User: The target is the CID domain-containing protein from Macrostomum lignano, possibly just one domain of it.

Target sequence: MRMNALACLEQLMDRLDKMTILEDLLPFLLDISFSDPDIYMAVINIYKRMLTDKKFGLTYNVIATKVLPHLIPYTVNPNLRRDDFRCVMETLNAMWSRLETGRAAQMKLEDADGNDSMDEYE

Starting minibinder: DDEDDEDEEFDEKLFKLLFTLMVKIYPNLVSEFKESPDEDVIDDLEELRDIFKQVFKYFPDFKDEEIFEMFADFKKILEDFLSAAYFFFNNR

A model of the two together, with the target as the first chain:
Amino acid sequence: MRMNALACLEQLMDRLDKMTILEDLLPFLLDISFSDPDIYMAVINIYKRMLTDKKFGLTYNVIATKVLPHLIPYTVNPNLRRDDFRCVMETLNAMWSRLETGRAAQMKLEDADGNDSMDEYE
Amino acid sequence: DDEDDEDEEFDEKLFKLLFTLMVKIYPNLVSEFKESPDEDVIDDLEELRDIFKQVFKYFPDFKDEEIFEMFADFKKILEDFLSAAYFFFNNR
Repeated sequence: MRMNALACLEQLMDRLDKMTILEDLLPFLLDISFSDPDIYMAVINIYKRMLTDKKFGLTYNVIATKVLPHLIPYTVNPNLRRDDFRCVMETLNAMWSRLETGRAAQMKLEDADGNDSMDEYE
Repeated sequence: DDEDDEDEEFDEKLFKLLFTLMVKIYPNLVSEFKESPDEDVIDDLEELRDIFKQVFKYFPDFKDEEIFEMFADFKKILEDFLSAAYFFFNNR
């Protein structure tokens, strides 16, 4: 029953603009207190869908400061099945990779601005 | 008891989210149809109606009467628009 309602959410995701995802969907996900492993896995699958395209608004900053801290504590819950745990870790590793790539690219831009476009007298 | 309260809180939040998303998608589809009446937009509205019916099926005992009434009002708005859109295409 509840899992079918979460499938309806996935059906709507392609029609959402970025603002709606950031104002409505993401706050909903971040406010969940995980107790049911099936809900946790549904949330993981929603984030996995959001990672497929930048239009869904998962920036490296949001991943690092909000998404990962919320998801990580449940990874050691003994109720997670082995196959589910592997899916969770695969998804979290993809988030980590986006964080690393995104932050590294931003640091490169900051370094280039500091060296070449800096006001030498100001 | 505490676990039942957490399940009800999650279900209420999920229902409210789904309703909010559908209410935000609907005006965009209406605008698209009014600018360029197209069978593809009718198909999109039918899909939204079908998702709406599935959501209502999964939450038949939602306790907040005010939210339930908003849900019923939106259902009627969506179905009335689809009826008008069918009439337009059948008589164009």

All structures here are predicted, and every verdict on binding comes from scoring those modelled interfaces, not from measurement.

Round one is T20→K, on the binder's first helix, where the threonine only grazes target D24. What happens?

Expert: The variant is about level with the starting design by the score. The lysine forms a salt bridge with target D24, but binder K24 loses its bridge to target E23, so one ion pair may simply replace another. The change is not kept.

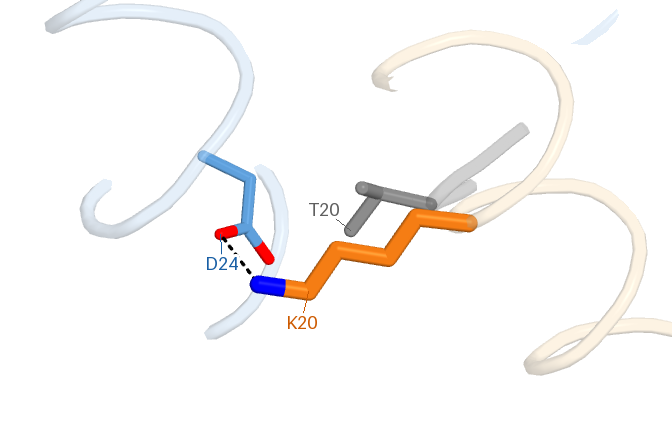
Binder T20→K beside target D24, with the old side chain gray, the new one orange and target residues blue. The close-ups each come from a single predicted structure, whose polar contacts are dashed; some don't hold up in repeat predictions, and the text doesn't count them.

User: Next are F10→L and L14→Y on the same helix. F10 touches target R2, F28, I32 and I39, and L14 touches target A5, L6 and F28.

Expert: The score is essentially unchanged, so the start remains the running best. L10 reaches only target R2, while Y14 keeps the leucine's partners and adds R2. The larger ring might compensate for the smaller residue, though neither change is tested alone.

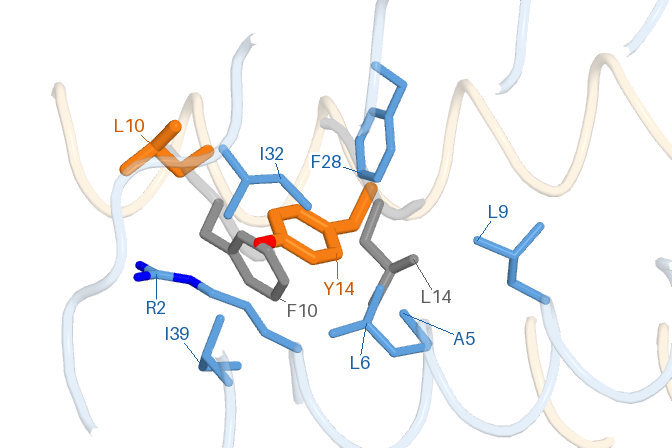
F10→L and L14→Y among target R2, A5, L6, F28, I32 and I39.

User: What about D7→Y with D44→W? D7, on helix one, forms a salt bridge with target R2, and D44, on helix two, forms one with target R15.

Expert: That pair is inferior by the score. Y7 rests against target R2 and hydrogen-bonds to S35, and W44 lies against L12 and R15. Both bridges go, as does binder E47's to R15, although binder E32 gains one. These arginines may prefer acidic partners to aromatic ones.

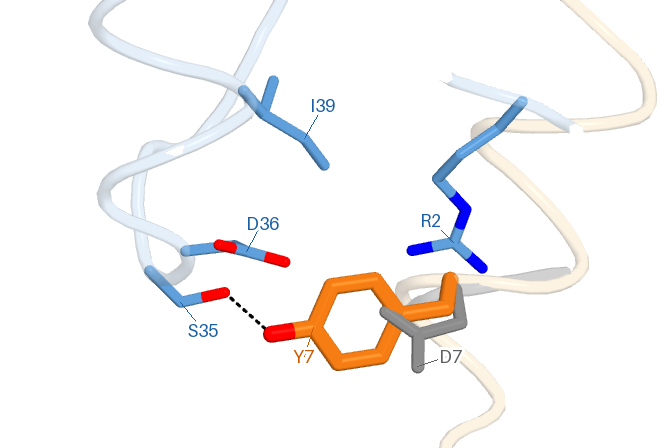
D7→Y near target R2, S35, D36 and I39.

User: Now L17→R and K24→L. L17 sits against target L9, D24, L25 and F28, while K24 touches target T20 and pairs with E23 and D24.

Expert: By the score this is far inferior, and the prediction finds no reliable placement for the binder. Putting a charge into a mostly oily patch and removing one from an acidic patch could each be costly.

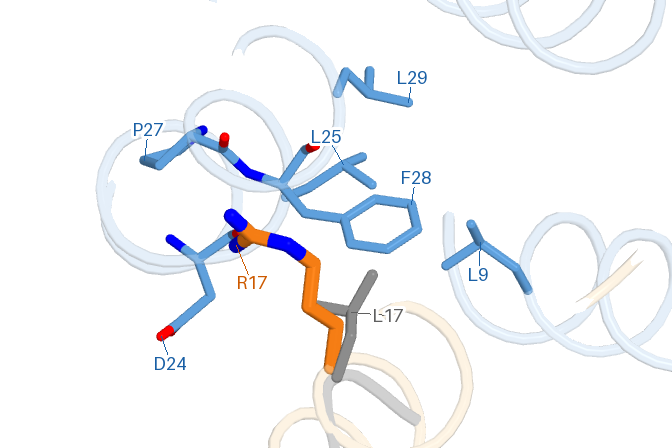
L17→R, overlaid on the earlier design's pose, near target L9, D24, L25 and F28.

User: And F10→H with K24→Y? These replace the ring lying on target F28, I32 and I39, and the lysine bridging to target E23 and D24.

Expert: Again far inferior by the score, with no trustworthy pose. Histidine is more polar than phenylalanine, and tyrosine lacks lysine's charge. Losing K24 is common to this round and the last, which is suggestive but doesn't isolate it.

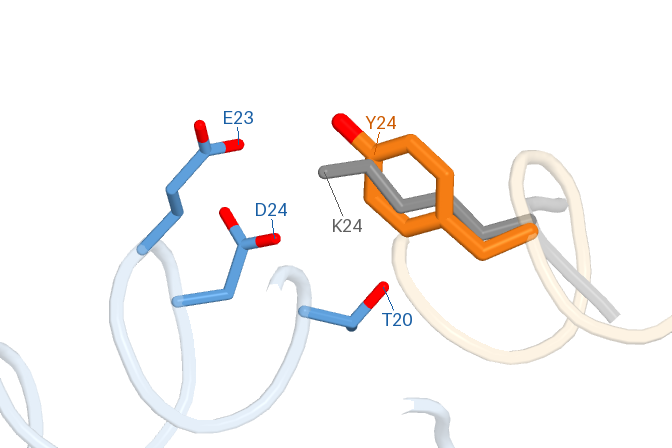
K24→Y, overlaid on the earlier design's pose, beside target T20, E23 and D24.

User: Take L18→A alone. This helix-one leucine contacts target C8 and L9.

Expert: The score rates it far inferior, and the model no longer docks the binder with confidence. Alanine probably leaves a hollow in the middle of the hydrophobic face.

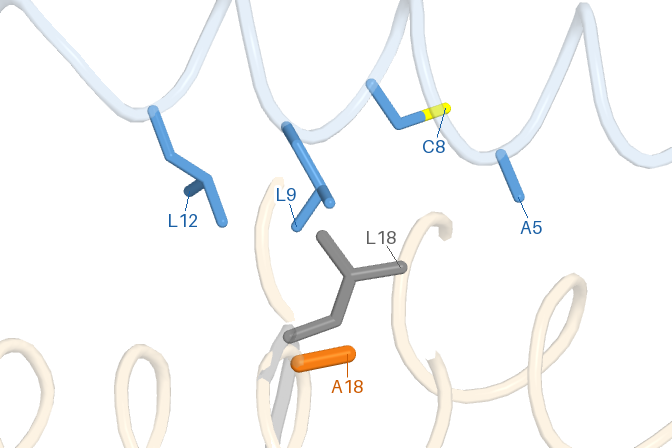
L18→A near target A5, C8, L9 and L12.

User: How does I25→M fare? The isoleucine, late in helix one, touches target L12, R15 and L16.

Expert: It roughly ties by the score and is not adopted. Methionine keeps target L12 and R15 but lets go of L16, so another sizeable nonpolar side chain appears to suffice.

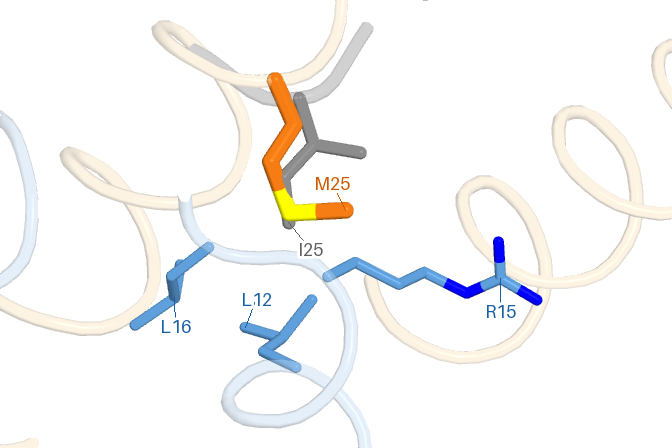
I25→M beside target L12, R15 and L16.

User: Then D11→M with Y58→L. D11, on helix one, has a salt bridge to target R2, and Y58, on helix two, lies against target M1, N4 and A5.

Expert: This variant is superior by the score and becomes the running best, carrying both changes forward. M11 packs against target M1 and R2, while L58 retains N4 and A5. Nonpolar contact at the target's N-terminus may be worth more than the lost bridge, but the credit can't be divided.

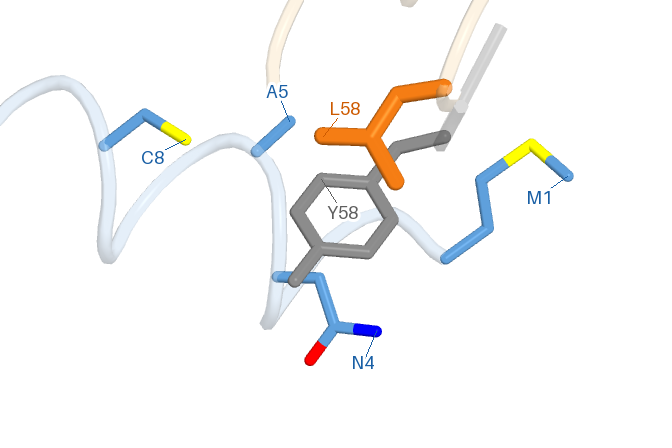
Y58→L near target M1, N4, A5 and C8.

User: From there, what do M11→V and E47→A do? M11 covers target M1 and R2, and E47, on helix two, pairs with target R15.

Expert: They make the design inferior by the score, so both original residues stay. Valine touches only target R2, and alanine scarcely reaches R15. Shorter reach, the missing salt bridge or both could be responsible.

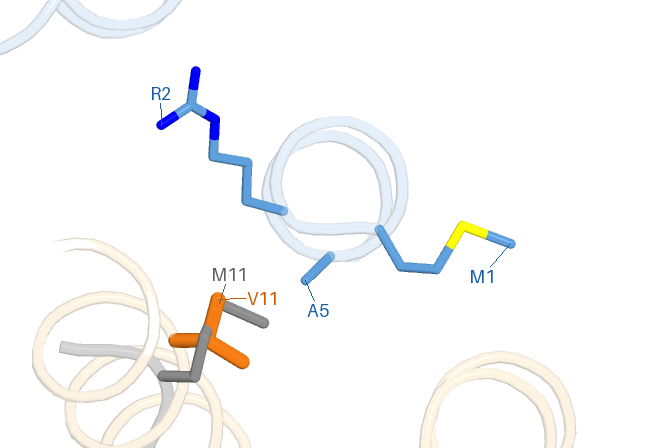
M11→V near target M1, R2 and A5.

User: Consider M22→F, where the helix-one methionine contacts target L12.

Expert: The result is superior by the score, and F22 joins the running best. It still contacts just target L12, perhaps covering it more snugly with its rigid ring. Nearby, binder L18 and Q54 come off target C8, and Q54 gains a hydrogen bond to target Q11, which may also contribute.

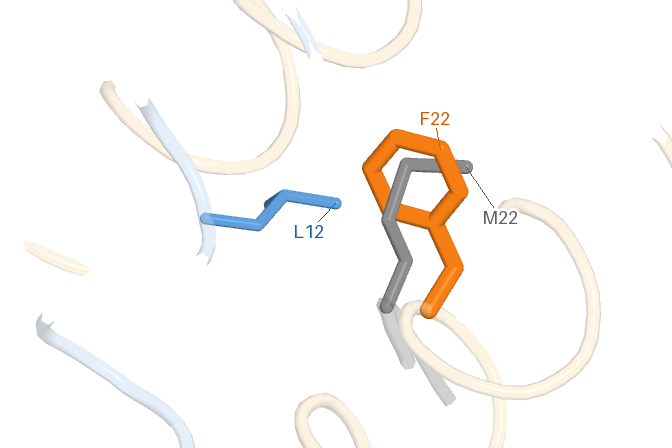
M22→F against target L12.

User: What of V55→M? This helix-two valine rests on target C8.

Expert: It is far inferior by the score. Methionine still touches target C8, and binder D7 and L58 even gain contacts, so the contacts don't explain the drop. The longer side chain may fit this spot poorly.

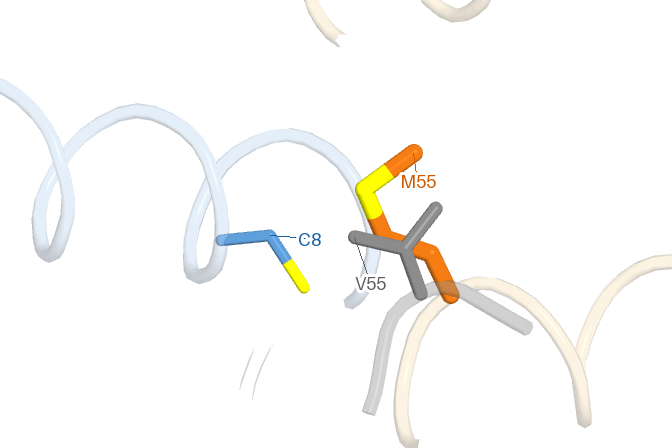
V55→M beside target C8.

User: Next, K24→N and D44→E. K24 bridges to target E23 and D24, and D44 to target R15.

Expert: The score puts this down as far inferior to the running best. N24 manages only a hydrogen bond to target T20, and E44 has no lasting contact despite keeping its charge. Losing both sets of salt bridges is the likely cause, with the share of each unknown.

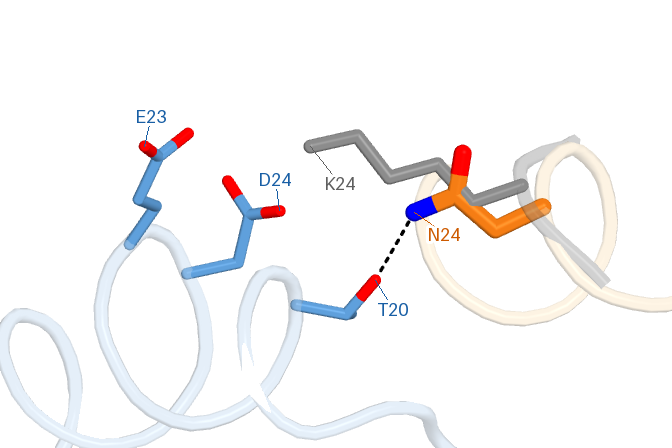
K24→N near target T20, E23 and D24.

User: And N28→S, at a helix-one position that just brushes target D17?

Expert: The score hardly moves, and N28 stays. Serine makes no consistent contact with the target, which suggests the asparagine contributes little.

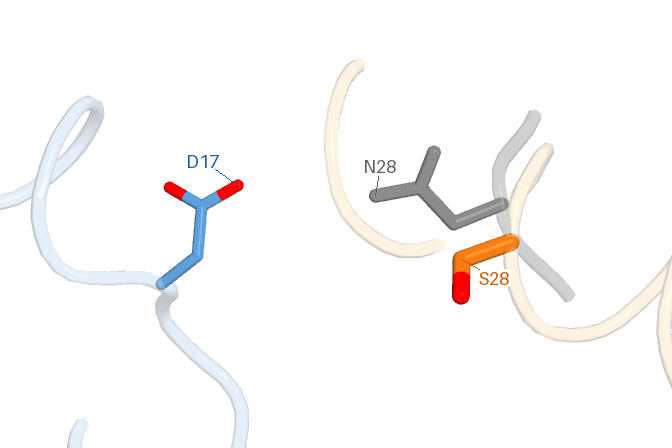
N28→S near target D17.

User: What about L17→Q alone, replacing the leucine against target L9, D24, L25 and F28?

Expert: Glutamine is inferior by the score. It keeps target F28 and hydrogen-bonds to the backbone of D24, but gives up L9 and L25, and binder K24 loses its bridge to target E23. Along with the arginine variant, this suggests the site wants a nonpolar residue.

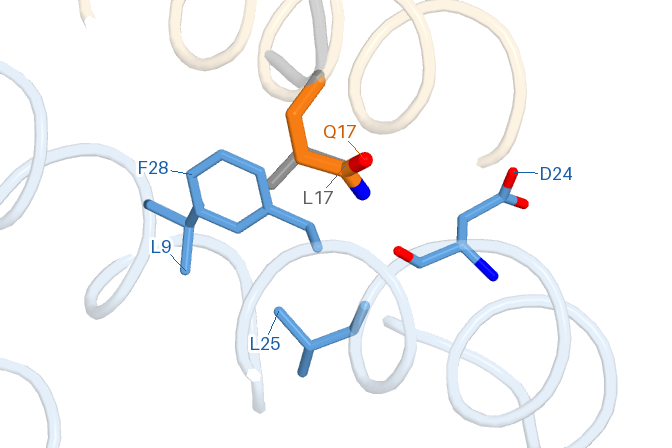
L17→Q among target L9, D24, L25 and F28.

User: Now D38→T together with V55→M. D38 is in a binder loop with no stable target contact, and V55 touches target C8.

Expert: This is inferior by the score, though less so than V55→M alone. T38 stays clear of the target, M55 still touches C8, and binder Q54 loses its hydrogen bond to target Q11. The contacts don't reveal why the drop is smaller.

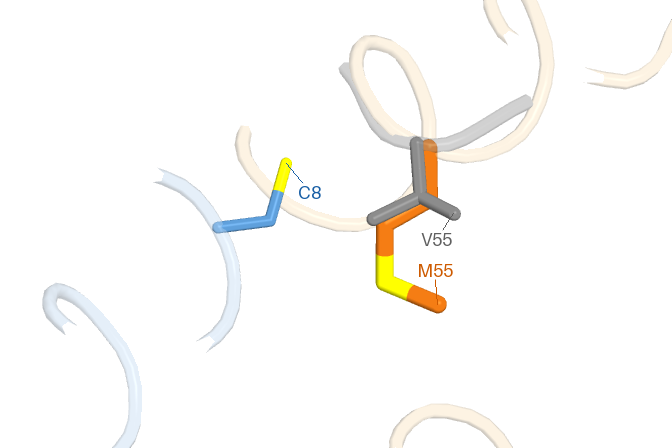
V55→M next to target C8.

User: How about T20→K with F22→A? Binder T20 skims target D24, and F22 lies on target L12.

Expert: By the score, the combination is far inferior. K20 again bridges to target D24, but A22 loses hold of L12, and binder Q54 and V55 lose target Q11 and C8. Since T20→K was neutral earlier, removing the ring is the likelier cause.

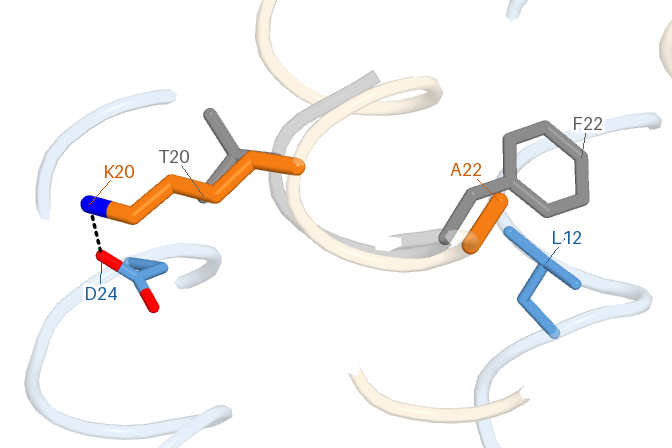
T20→K and F22→A with target D24 and L12.

User: What does I25→T do to the position that touches target L12, R15 and L16?

Expert: It leaves the design inferior by the score. Threonine retains only target R15. Methionine held on to L12 and was tolerated, so nonpolar contact with that leucine seems to matter.

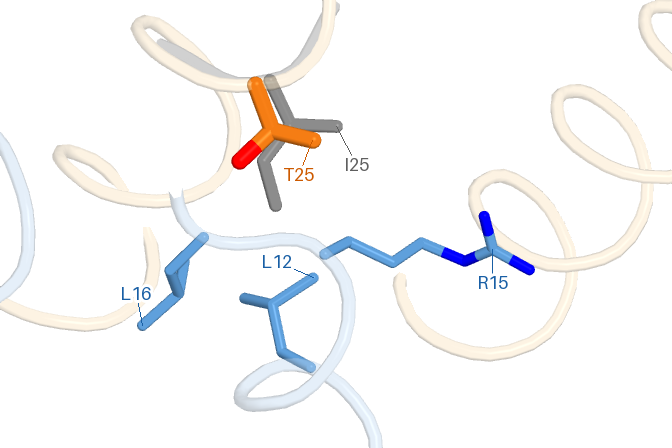
I25→T near target L12, R15 and L16.

User: Take L18→Y with I25→A. L18 now touches only target L9, and I25 touches target L12, R15 and L16.

Expert: That design is far inferior by the score. Y18 contacts target A5, C8, L9 and L12 and hydrogen-bonds to the backbone of A5 and L9, while A25 keeps only R15 and binder Q54 loses target Q11. The tyrosine may crowd the interface, or its gains may be outweighed by shrinking position 25.

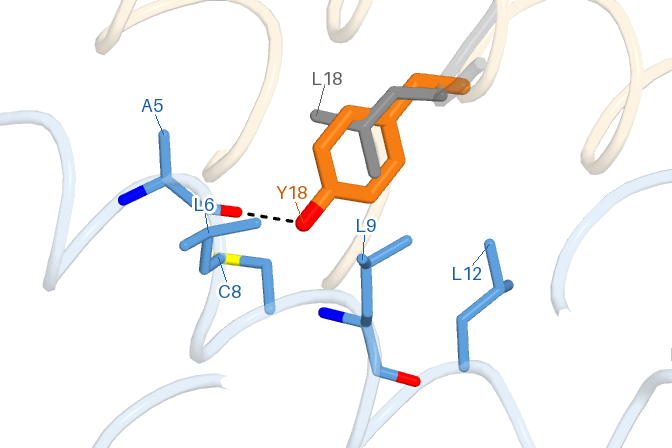
L18→Y among target A5, L6, C8, L9 and L12.

User: And N28→E, replacing the asparagine at the edge of target D17?

Expert: It is on a par with the running best by the score and is not kept. The glutamate puts a like charge near target D17 at no evident cost, probably because the position is peripheral.

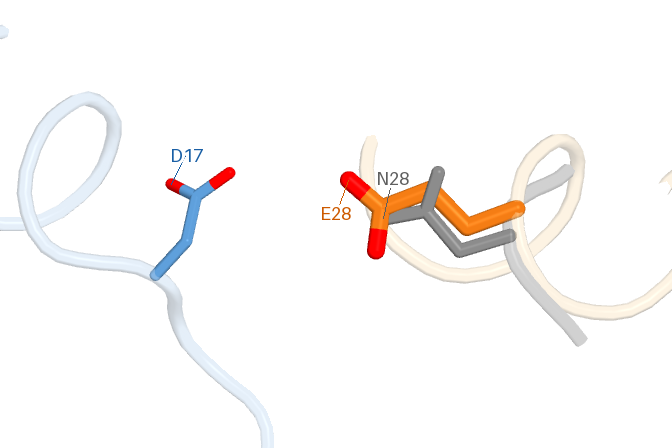
N28→E beside target D17.

User: Which design comes out best overall, and what does this target want?

Expert: The best carries D11→M, M22→F and Y58→L. It is far superior to the start by the score, with a confidently predicted interface.

Final sequence: DDEDDEDEEFMEKLFKLLFTLFVKIYPNLVSEFKESPDEDVIDDLEELRDIFKQVFKLFPDFKDEEIFEMFADFKKILEDFLSAAYFFFNNR

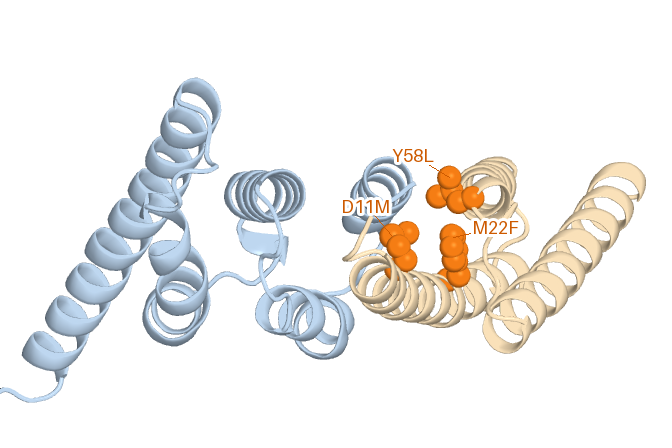
The whole final complex, with the target pale blue, the binder pale orange and the side chains that differ from the start as orange spheres.

The predictions favor a hydrophobic face on the binder's first helix: leucines at 17 and 18 against target L9, phenylalanine at 22 on L12, and isoleucine or methionine at 25. Binder F10, L14 and L21 extend that face, while M11 and L58 together suit the target's N-terminus. On helix two, valine is preferred to methionine over target C8.

Around this core they favor complementary charges, with binder K24 facing target E23 and D24, and binder D44 and E47 facing target R15, although these were only changed in combinations. Positions 20 and 28 tolerate the substitutions tried.

They disfavor shrinking the core at 18, 22 or 25, putting polar residues at 17 or 25, lengthening 55, and giving up several salt bridges at once. An added hydrogen bond or ion pair does not by itself improve predicted binding.